# Designing a minibinder against a PAAT-family substrate-binding protein

This site posed a problem of mixed chemistry. Exposed leucines lay among arginines on one part of the surface, while another part offered carboxylates, amides and a valine. A binder had to cover nonpolar side chains without stranding the charged and polar groups beside them.

The target was an amino acid ABC transporter substrate-binding protein of the PAAT family, from Oxalobacteraceae, and the binder was a helical protein of 91 residues. All structures and outcomes here were computed, and none came from an experiment.

Target sequence: MRRVWRWRCLLWCAALGGALAGGAAPAATVRMGFGDNLPPYILVEQDGGIEVEVVREALALRGHTLRAEYLPMGRLPVAYRSGRVDAIMMDVGEDMAGRGHYAEPPVLYDNVFYTLRARKLHIERPEQLRGRSIMAFVGAAKRYPEWLGALSRSPDYVERNNQAAQPLLLALGRYDVVLSDRTIFQYYVWQRRERDPAFVMPAVDEHAFTRADPRDYRPVFRDAQLRDDFNAGLAQLRKSGRYRAIYGKYRGE

Starting binder: MTRKEYEEVKKAFEKYRKDDINFTKDDIEELFELLRRLKEALEKALIEMDTELSDAIEVLIDDVQSKIDDAFEQLGLDSSERQKYKSEYYY

In silico complex, binder last:
């Protein structure tokens, strides 16, 4: 019978084995650097958004608590090196292989060209943007020099921080093309419908022009075990459907 | 008029351009109201394709947001307290 000996053995093994063989890091508060406000991915004032909530839930599934710090993106490597944070959302082009442990990306940004479907525009090569009025996010031409570099000095090309107006301006025909992430664009369509029930977004076409590389947006953790715990939690979120539900929250689903 | 609204907010904001402000919570509320008015004016200027006015409004938005950050820091508000002033529509 598994009587007194197995019961006492379990207590002893649990005390010793749990500390050494438990696999997971002890419960920790993880200070993590995120970029600045970027609805719906990063909602600084709400301490939330898709990106923040995915990271928070992935860590929580492994017993950890997220403490988010919101910084200008260029400051993330400095905050990491100085020990201000335990992890950062991305390396900002600085190779961290010798200074940390890359994790799986919690989000994938997916920039596309939006056009009104009724216009029947074709955007498959950079030359097809010539002569089109284009509104993009700030820095788009620098990020996509093949597609936008030649256009960046045209009076028909504009970059603005205000992405909230993009769906309306496209709907009104003020621009032929808006460049946006799919989730950001959909979020602002939804937000505008909530604010103005009379708003009707016309049908749009999405023109993919680049492929998101998962390695472009990988978090960096100082502690390898916390990185492993994050990856395991993220995988659970994806399998459980919780990942999709977090996104759906910001699409009005 | 969109330009008149911009000029009114610009004028109302002038008291905040000095360096030695002792902020109150009422100042934060006023700054957020100015920010809301500017975001509305910016959308109208963008619809009108008024590039010069749109640029001017964006600069003033940045200035107002900077003073909100200064006020939050000076008053020592934590993230929970800052959330109480939040608007999902500040871009």
């Amino acid at each position: 019978m598994r009587r007194v000996w197995r019961w006492r053995c379990l207590l002893w093994c649990a005390a010793l084995g749990g500390a050494l063989a438990g696999g997971a890091a002890p419960a920790a508060t993880v200070r993590m650097g995120f970029g600045d406000n970027l609805p719906p991915y990063i909602l600084v004032e709400q301490d939330g958004g898709i990106e923040v909530e995915v990271v928070r839930e992935a860590l929580a599934l492994r017993g950890h608590t997220l403490r988010a710090e919101y910084l200008p993106m260029g400051r993330l490597p400095v905050a990491y090196r100085s020990g201000r944070v335990d992890a950062i959302m991305m390396d900002v082009g600085e190779d961290m292989a010798g200074r940390g442990h890359y994790a799986e990306p919690p989000v994938l940004y997916d920039n596309v060209f939006y056009t009104l479907r009724a216009r029947k525009l074709h955007i498959e090569r950079p030359e097809q943007l010539r002569g089109r009025s284009i509104m993009a996010f700030v820095g788009a031409a620098k990020r996509y020099p093949e597609w936008l570099g030649a256009l960046s000095r045209s009076p028909d090309y504009v970059e603005r921080n205000n992405q909230a107006a993009q769906p309306l301006l496209l709907a009104l025909g003020r621009y032929d093309v808006v460049l946006s992430d799919r989730t950001i664009f959909q979020y602002y369509v939804w937000q505008r419908r909530e604010r103005d029930p009379a708003f009707v977004m016309p049908a749009v076409d999405e023109h993919a022009f680049t492929r998101a590389d998962p390695r472009d947006y990988r978090p960096v953790f100082r502690d390898a075990q916390l990185r492993d715990d994050f990856n395991a939690g993220l995988a659970q979120l994806r399998k459980s459907g919780r990942y999709r539900a977090i996104y759906g929250k910001y699409r009005g689903e | 008029m969109t330009r008149k609204e911009y000029e009114e907010v610009k004028k109302a904001f002038e008291k905040y351009r000095k360096d030695d402000i002792n902020f109150t919570k009422d100042d934060i509320e006023e700054l957020f109201e100015l920010l809301r008015r500017l975001k509305e004016a910016l959308e109208k200027a963008l619809i009108e394709m008024d590039t010069e006015l749109s640029d001017a409004i964006e600069v003033l938005i940045d200035d107002v947001q900077s003073k909100i950050d200064d006020a939050f820091e000076q008053l020592g508000l934590d993230s929970s307290e800052r959330q109480k002033y939040k608007s999902e529509y500040y871009y």

At each step, a script made replacements in the incumbent, the best design up to that point, and the variant was compared with it. Replaced residues always belong to the binder.

## Step 1: Glu58 to Leu, Glu88 to Ala

Glu58, in helix 3, lay against target Arg160 and formed a salt bridge with it, while Glu88 in helix 4 had no lasting contact. The variant was predicted to bind far worse and was dropped. It could not be placed reliably on the target. Leucine cannot pair with an arginine's charge, making the lost bridge the likelier cause, although neither replacement was tried alone.

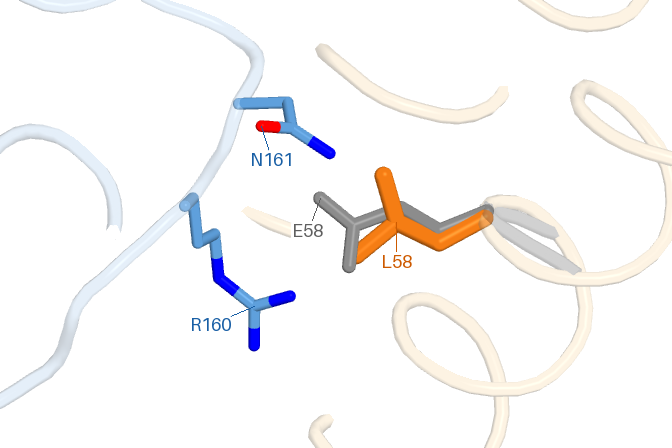
Glu58 to Leu, laid onto the earlier design's pose near target Arg160 and Asn161, with the old side chain gray, the new one orange and target residues blue. Here and below, any dashes link polar atoms that lie close in one sampled model; some don't hold up in repeat predictions, and the text doesn't count them.

## Step 2: Ser54 to Glu, Gln83 to Tyr

Ser54 in helix 3 only grazed target Arg160. Gln83 in helix 4 rested on target Glu45 and Gln46 and hydrogen-bonded to the Glu45 backbone. Predicted binding was about the same, so the incumbent stayed. The binder repositioned, with Glu54 bridging to target Arg160 and Tyr83 lying on target Val44. The new charge pair may have offset the lost hydrogen bond.

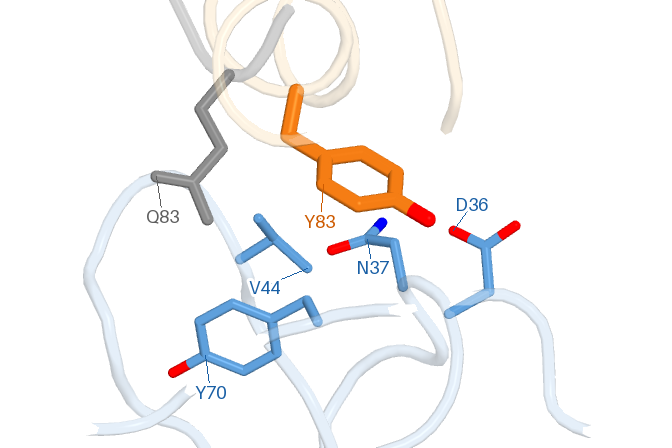
Gln83 to Tyr, with the old binder laid onto the new pose, near target Asp36, Asn37, Val44 and Tyr70.

## Step 3: Ser79 to Asn

Ser79, in helix 4, had no consistent partner on the target. With this single replacement the design was predicted to bind better, and it became the incumbent. In an adjusted pose, Asn79 met target Asp47 and Tyr70 and hydrogen-bonded to the backbone of target Ala68. The longer amide probably reached polar groups that serine could not.

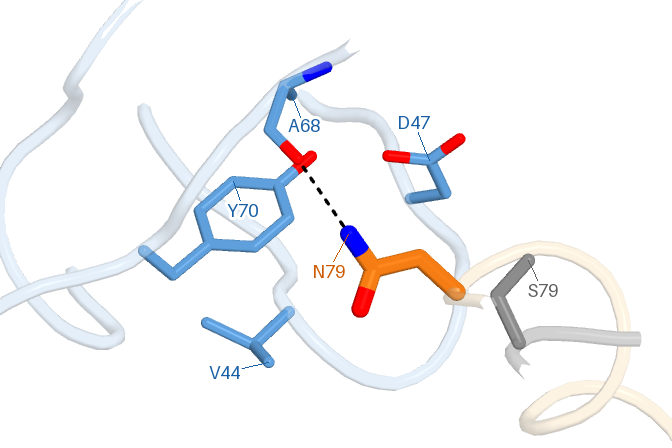
Ser79 to Asn, with target Val44, Asp47, Ala68 and Tyr70.

## Step 4: Phe32 to Tyr, Gln65 to Arg, Lys86 to Ala

Phe32 in helix 2 brushed target Glu45. Neither Gln65 in helix 3 nor Lys86 in helix 4 held a steady contact in the incumbent. The variant was predicted to bind better, and all three replacements were carried forward.

Tyr32 lay against target Glu45 and hydrogen-bonded to it, Ala86 settled on target Glu45 and Gln46, and Arg65 just reached target Asn37. Binder Asn79 also gained a hydrogen bond to target Asp47. The added hydroxyl and the smaller residue at 86 plausibly both suited the acidic patch, but their shares could not be separated.

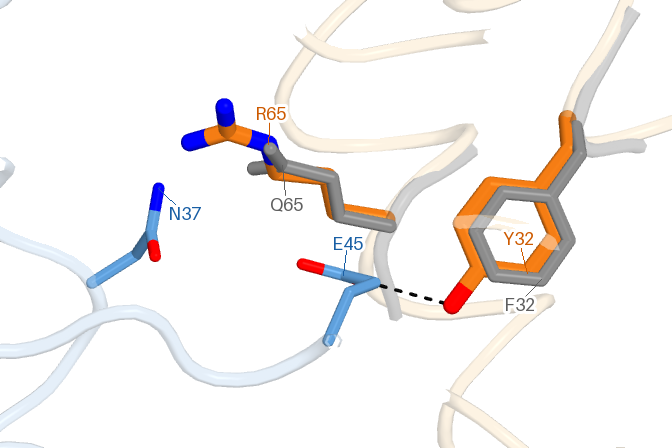
Phe32 to Tyr and Gln65 to Arg, with target Asn37 and Glu45.

## Step 5: Ile47 to Leu, Asn79 to Tyr

Ile47 in helix 2 covered target Leu168 and Leu172, and its backbone bonded to target Arg174. Asn79 hydrogen-bonded to target Asp47 and the Ala68 backbone. The pair was predicted to bind worse and was not kept.

Leu47 retained the backbone bond but traded target Leu172 for Leu169. Tyr79 spread across target Val44, Asp47 and Tyr70 and bonded to the Tyr70 backbone, while binder Arg65 bridged to target Asp36. These gains apparently did not make up for the altered leucine contact or the lost amide bonds.

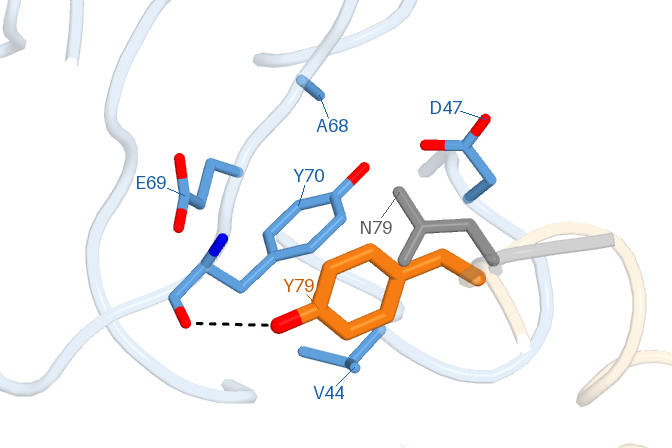
Asn79 to Tyr, with target Val44, Asp47, Ala68, Glu69 and Tyr70.

## Step 6: Leu46 to Asp, Val64 to Thr, Ala86 to Phe

Leu46 in helix 2 sat against target Arg160, Asn162 and Leu169. Val64 in helix 3 had no regular partner, and Ala86 touched target Glu45 and Gln46. This variant was predicted to bind worse, leaving the incumbent in place.

Asp46 bridged to target Arg160 but put a charge against Leu169, which may have cost more than the bridge returned. Thr64 stayed unengaged, Phe86 kept only target Glu45, and binder Asn79 lost its bond to target Asp47.

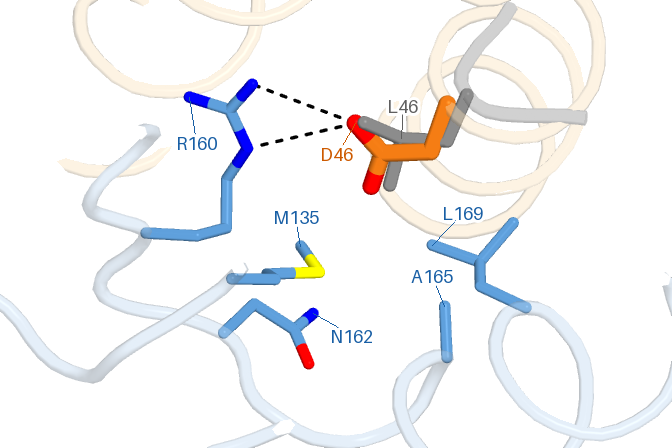
Leu46 to Asp, with target Met135, Arg160, Asn162, Ala165 and Leu169.

## Step 7: Ile47 to Glu, Asp55 to Thr, Tyr91 to Phe

Ile47 contacted target Leu168, Leu172 and Arg174, Asp55 in helix 3 bridged to target Arg160, and the terminal Tyr91 leaned on target Arg195. The result was predicted to bind far worse and was discarded.

Glu47 kept only target Leu168, Thr55 made a hydrogen bond in place of the bridge, and Phe91 scarcely reached target Gln46. A carboxylate on the leucine patch and a weaker hold on the arginine were both plausible costs.

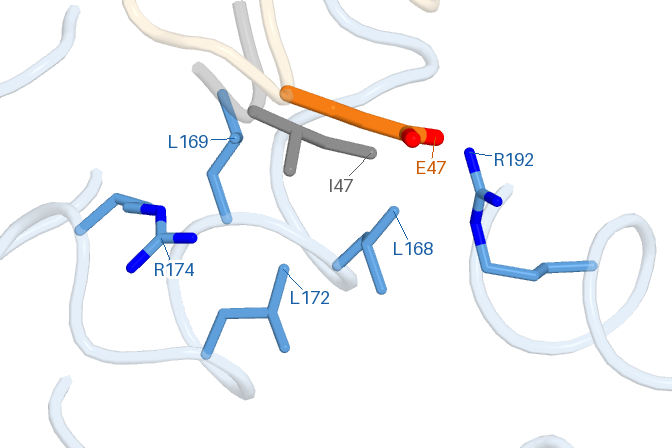
Ile47 to Glu, with target Leu168, Leu169, Leu172, Arg174 and Arg192.

## Step 8: Ile47 to Leu, Asn79 to Asp

Ile47 again started on the target's leucines, and Asn79 was bonded to target Asp47 and the Ala68 backbone. The design was predicted to bind far worse and was dropped, with no dependable placement found. It differed from the step 5 variant only at position 79, so aspartate suited that spot less than tyrosine did. It probably repelled target Asp47, and it lacked the amide's hydrogen-bond donor.

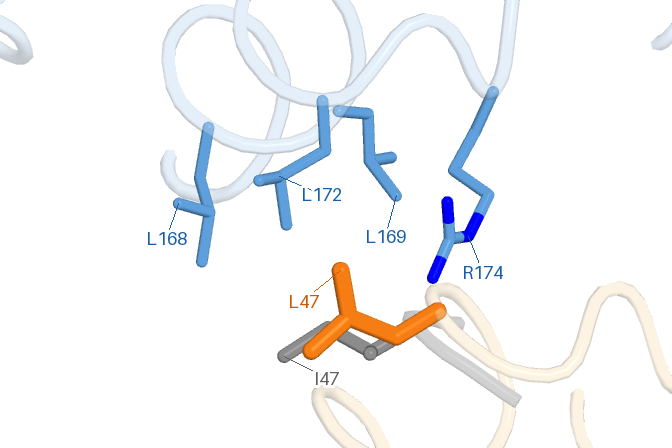
Ile47 to Leu, with target Leu168, Leu169, Leu172 and Arg174.

## Step 9: Glu43 to Met, Arg65 to Glu, Tyr90 to Arg

Glu43 in helix 2 bridged to target Arg192, and Arg65 skimmed target Asn37. Tyr90, in the tail, lay on target Asn37 and Glu45 and hydrogen-bonded to the former. These replacements gave a design predicted to bind far worse, and none was kept.

Met43 touched target Ala165, Glu65 found no stable partner, and Arg90 only grazed target Gln46. Binder Asn79 also left target Asp47. Losing the salt bridge and the aromatic contact together may have loosened separate parts of the interface.

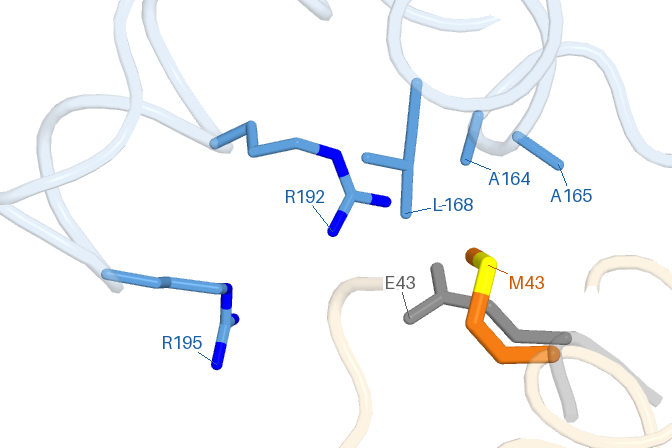
Glu43 to Met, with target Ala164, Ala165, Leu168, Arg192 and Arg195.

## Step 10: Thr51 to Gln, Arg82 to Phe

Thr51 in helix 3 made only slight contact with target Arg160, and Arg82 in helix 4 lay against target Glu45. The variant was predicted to bind better and took over as the incumbent.

Gln51 hydrogen-bonded to target Arg160 and Tyr175, with a backbone bond to Arg160 as well, whereas Phe82 merely brushed target Val44. As the binder resettled, its Ala86 reached target Val44 and its Ser87 bonded to target Glu45, while its Tyr32, Leu42 and Ile47 gave up some packing. Glutamine's reach offered the readiest explanation, though Phe82 may have helped by reseating helix 4.

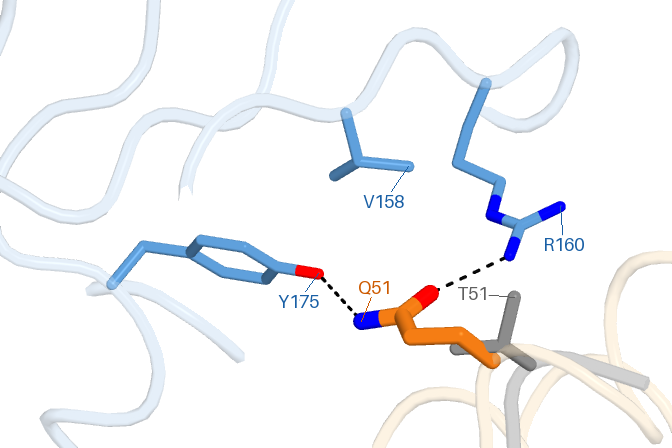
Thr51 to Gln, with target Val158, Arg160 and Tyr175.

## Step 11: Leu46 to Pro, Gln51 to Gly, Tyr91 to Arg

Leu46 rested on target Arg160, Asn162 and Leu169, Gln51 bonded to target Arg160 and Tyr175, and Tyr91 now touched target Asn161. The variant was predicted to bind far worse and was rejected. Its position on the target was uncertain. Proline and glycine both tend to destabilize helices, so the fold may have suffered along with the contacts.

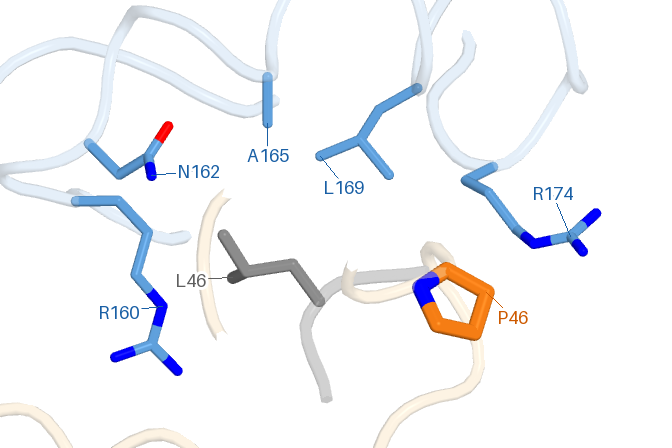
Leu46 to Pro, laid onto the earlier design's pose, with target Arg160, Asn162, Ala165, Leu169 and Arg174.

## Step 12: Ile47 to Ala, Phe82 to Lys

Ile47 covered target Leu168 and bonded through its backbone to target Arg174, while Phe82 lightly touched target Val44. The incumbent stayed, as this pair was predicted to bind far worse.

The binder moved, leaving Ala47 with only the backbone bond and Lys82 just in reach of target Glu45. Binder Gln51 lost its backbone bond to target Arg160. A methyl group was probably too small to cover the leucine patch, although Lys82 may have contributed.

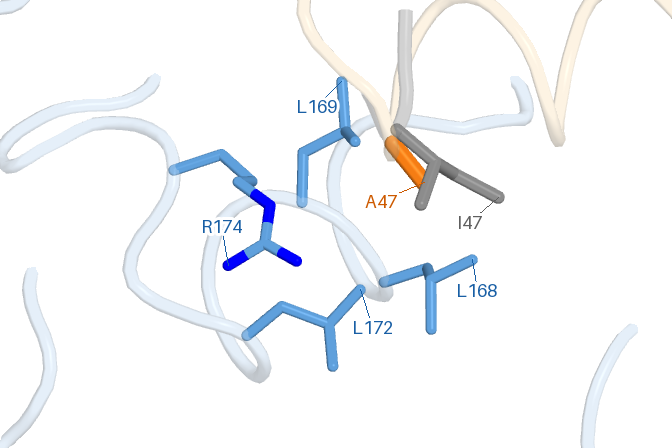
Ile47 to Ala, with target Leu168, Leu169, Leu172 and Arg174.

## Step 13: Ile47 to Val, Glu58 to Asp

Ile47 contacted target Leu168 and Arg174, and Glu58 bridged to target Arg160 and bonded to the Asn161 backbone. Predicted binding was essentially unchanged, and the replacements were not adopted. Val47 lay on target Leu172 and kept the backbone bond, while Asp58 kept the bridge but not the bond to Asn161. Preserving a β-branched hydrophobe and a negative charge was apparently enough.

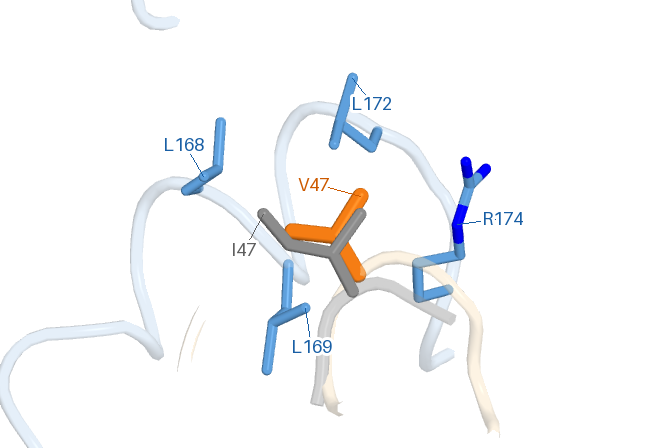
Ile47 to Val, with target Leu168, Leu169, Leu172 and Arg174.

## Step 14: Tyr91 to Asn

Tyr91 rested against target Asn161. With this replacement alone, the design was predicted to bind worse and was set aside. Asn91 only skimmed target Tyr188, and binder Gln51, Ala86 and Ser87 lost interactions with target Arg160, Val44 and Glu45, respectively. The tyrosine may therefore have helped seat more of the binder than its own contact suggested.

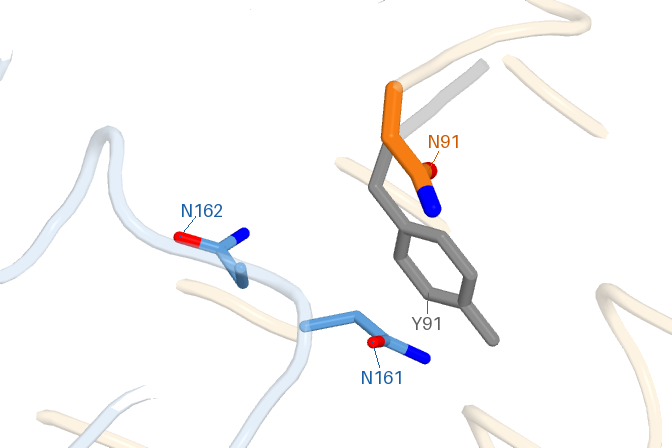
Tyr91 to Asn, with target Asn161 and Asn162.

## Step 15: Gln51 to Ile, Asp55 to Tyr, Tyr90 to Trp

Gln51 and Asp55 both held target Arg160, and Gln51 also bonded to target Tyr175. Tyr90 covered target Asp36, Asn37 and Val44 and hydrogen-bonded to Asp36. The variant, predicted to bind far worse, was dropped.

In a changed pose, Ile51 hardly reached target Tyr175, and Tyr55 lay on target Arg160 without a charge to offer. Trp90 kept target Asn37 and Val44 but bonded to Glu45 instead of Asp36. Stripping polar partners from the arginine was the most plausible cost.

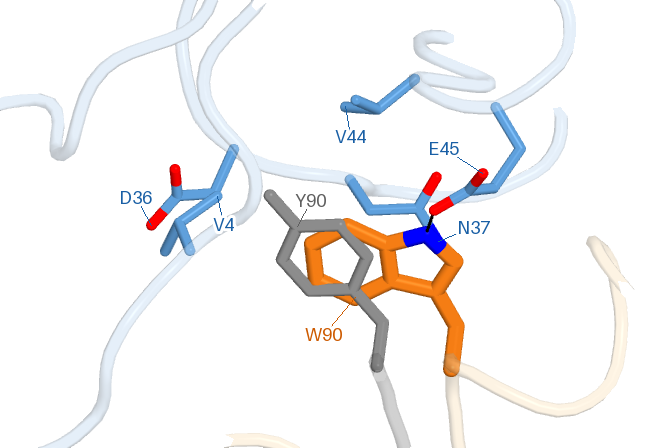
Tyr90 to Trp, with target Val4, Asp36, Asn37, Val44 and Glu45.

## Step 16: Leu46 to Ile, Ala86 to Tyr

Leu46 touched target Arg160, Asn162 and Leu169, and Ala86 sat against target Val44 and Glu45. The pair was predicted to bind far worse and was not retained.

Ile46 missed target Leu169, and Tyr86 kept only target Val44. The binder shifted, and its Tyr90 came away from target Asp36 and Val44. A ring at 86 may have crowded a close approach, consistent with step 6, but both of those variants also altered Leu46.

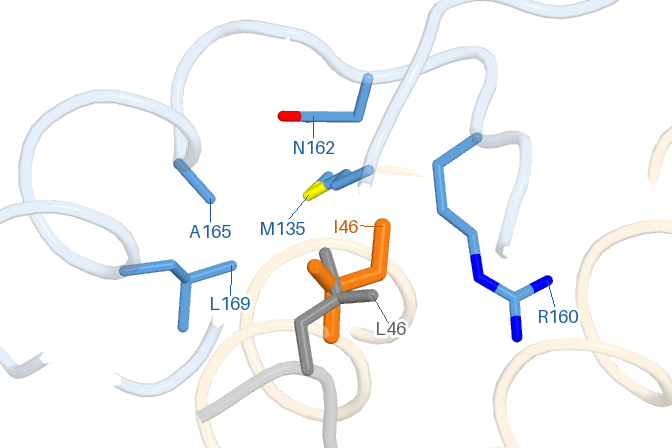
Leu46 to Ile, with target Met135, Arg160, Asn162, Ala165 and Leu169.

## Step 17: Asp55 to Glu, Tyr85 to Trp, Tyr90 to Arg

Asp55 bridged to target Arg160, Tyr85 in helix 4 grazed target Glu45, and Tyr90 lay over target Asp36, Asn37 and Val44. This design was predicted to bind far worse, so the incumbent stood.

In the altered pose Glu55 kept the bridge, but Trp85 had no lasting contact and Arg90 only brushed target Glu45. Binder Ser87 lost its bonds to that glutamate too. As in step 9, suspicion fell on removing the ring at 90, though this was never isolated.

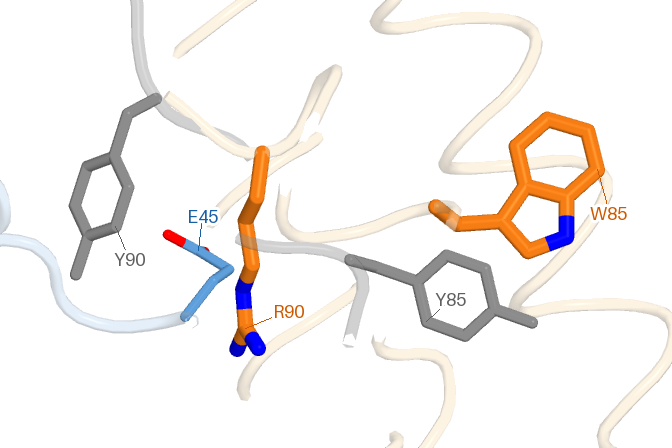
Tyr90 to Arg and Tyr85 to Trp, with the old binder laid onto the new pose, near target Glu45.

## The final design

The best design overall came from step 10. It carried Phe32 to Tyr, Thr51 to Gln, Gln65 to Arg, Ser79 to Asn, Arg82 to Phe and Lys86 to Ala. It was predicted to bind far better than the starting binder, and its interface was modelled with confidence.

Final binder: MTRKEYEEVKKAFEKYRKDDINFTKDDIEELYELLRRLKEALEKALIEMDQELSDAIEVLIDDVRSKIDDAFEQLGLDNSEFQKYASEYYY

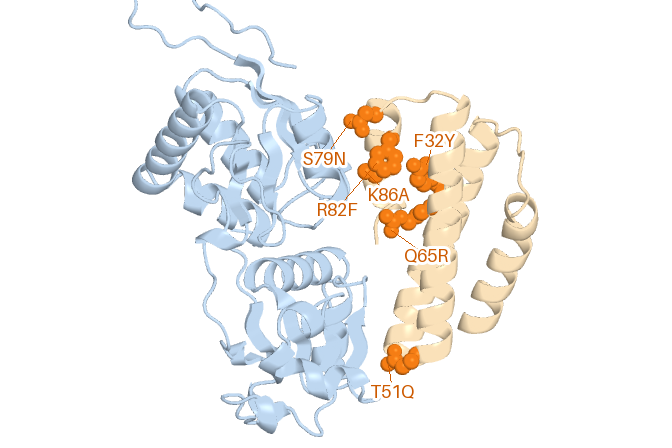
The final complex, with the target pale blue, the binder pale orange and side chains that differ from the start as orange spheres.

## What the predictions favored

The predictions favored surrounding target Arg160 with polar partners: binder Gln51, which also reached target Tyr175, and carboxylates at binder positions 55 and 58. Binder Glu43 supplied another carboxylate for target Arg192 and Arg195. Against target Leu168, Leu169 and Leu172, the preferred binder residues were leucine at 46 and isoleucine or valine at 47, with Met49 alongside on target Arg174 and Tyr175.

Around target Val44 and Glu45, the best design used a small Ala86 and a hydrogen-bonding Ser87. Its Tyr90 covered target Asp36 and Asn37, and its Tyr91 met target Asn161. Asparagine at binder position 79 helped when introduced, although it was not among the main final contacts.

The predictions disfavored an acid at binder position 79 and asparagine at 91. Less certainly, because the replacements came in groups, they argued against removing the binder's salt-bridging acids, putting a charge, proline or alanine on the leucine patch, adding a ring at 86, or exchanging Tyr90 for arginine.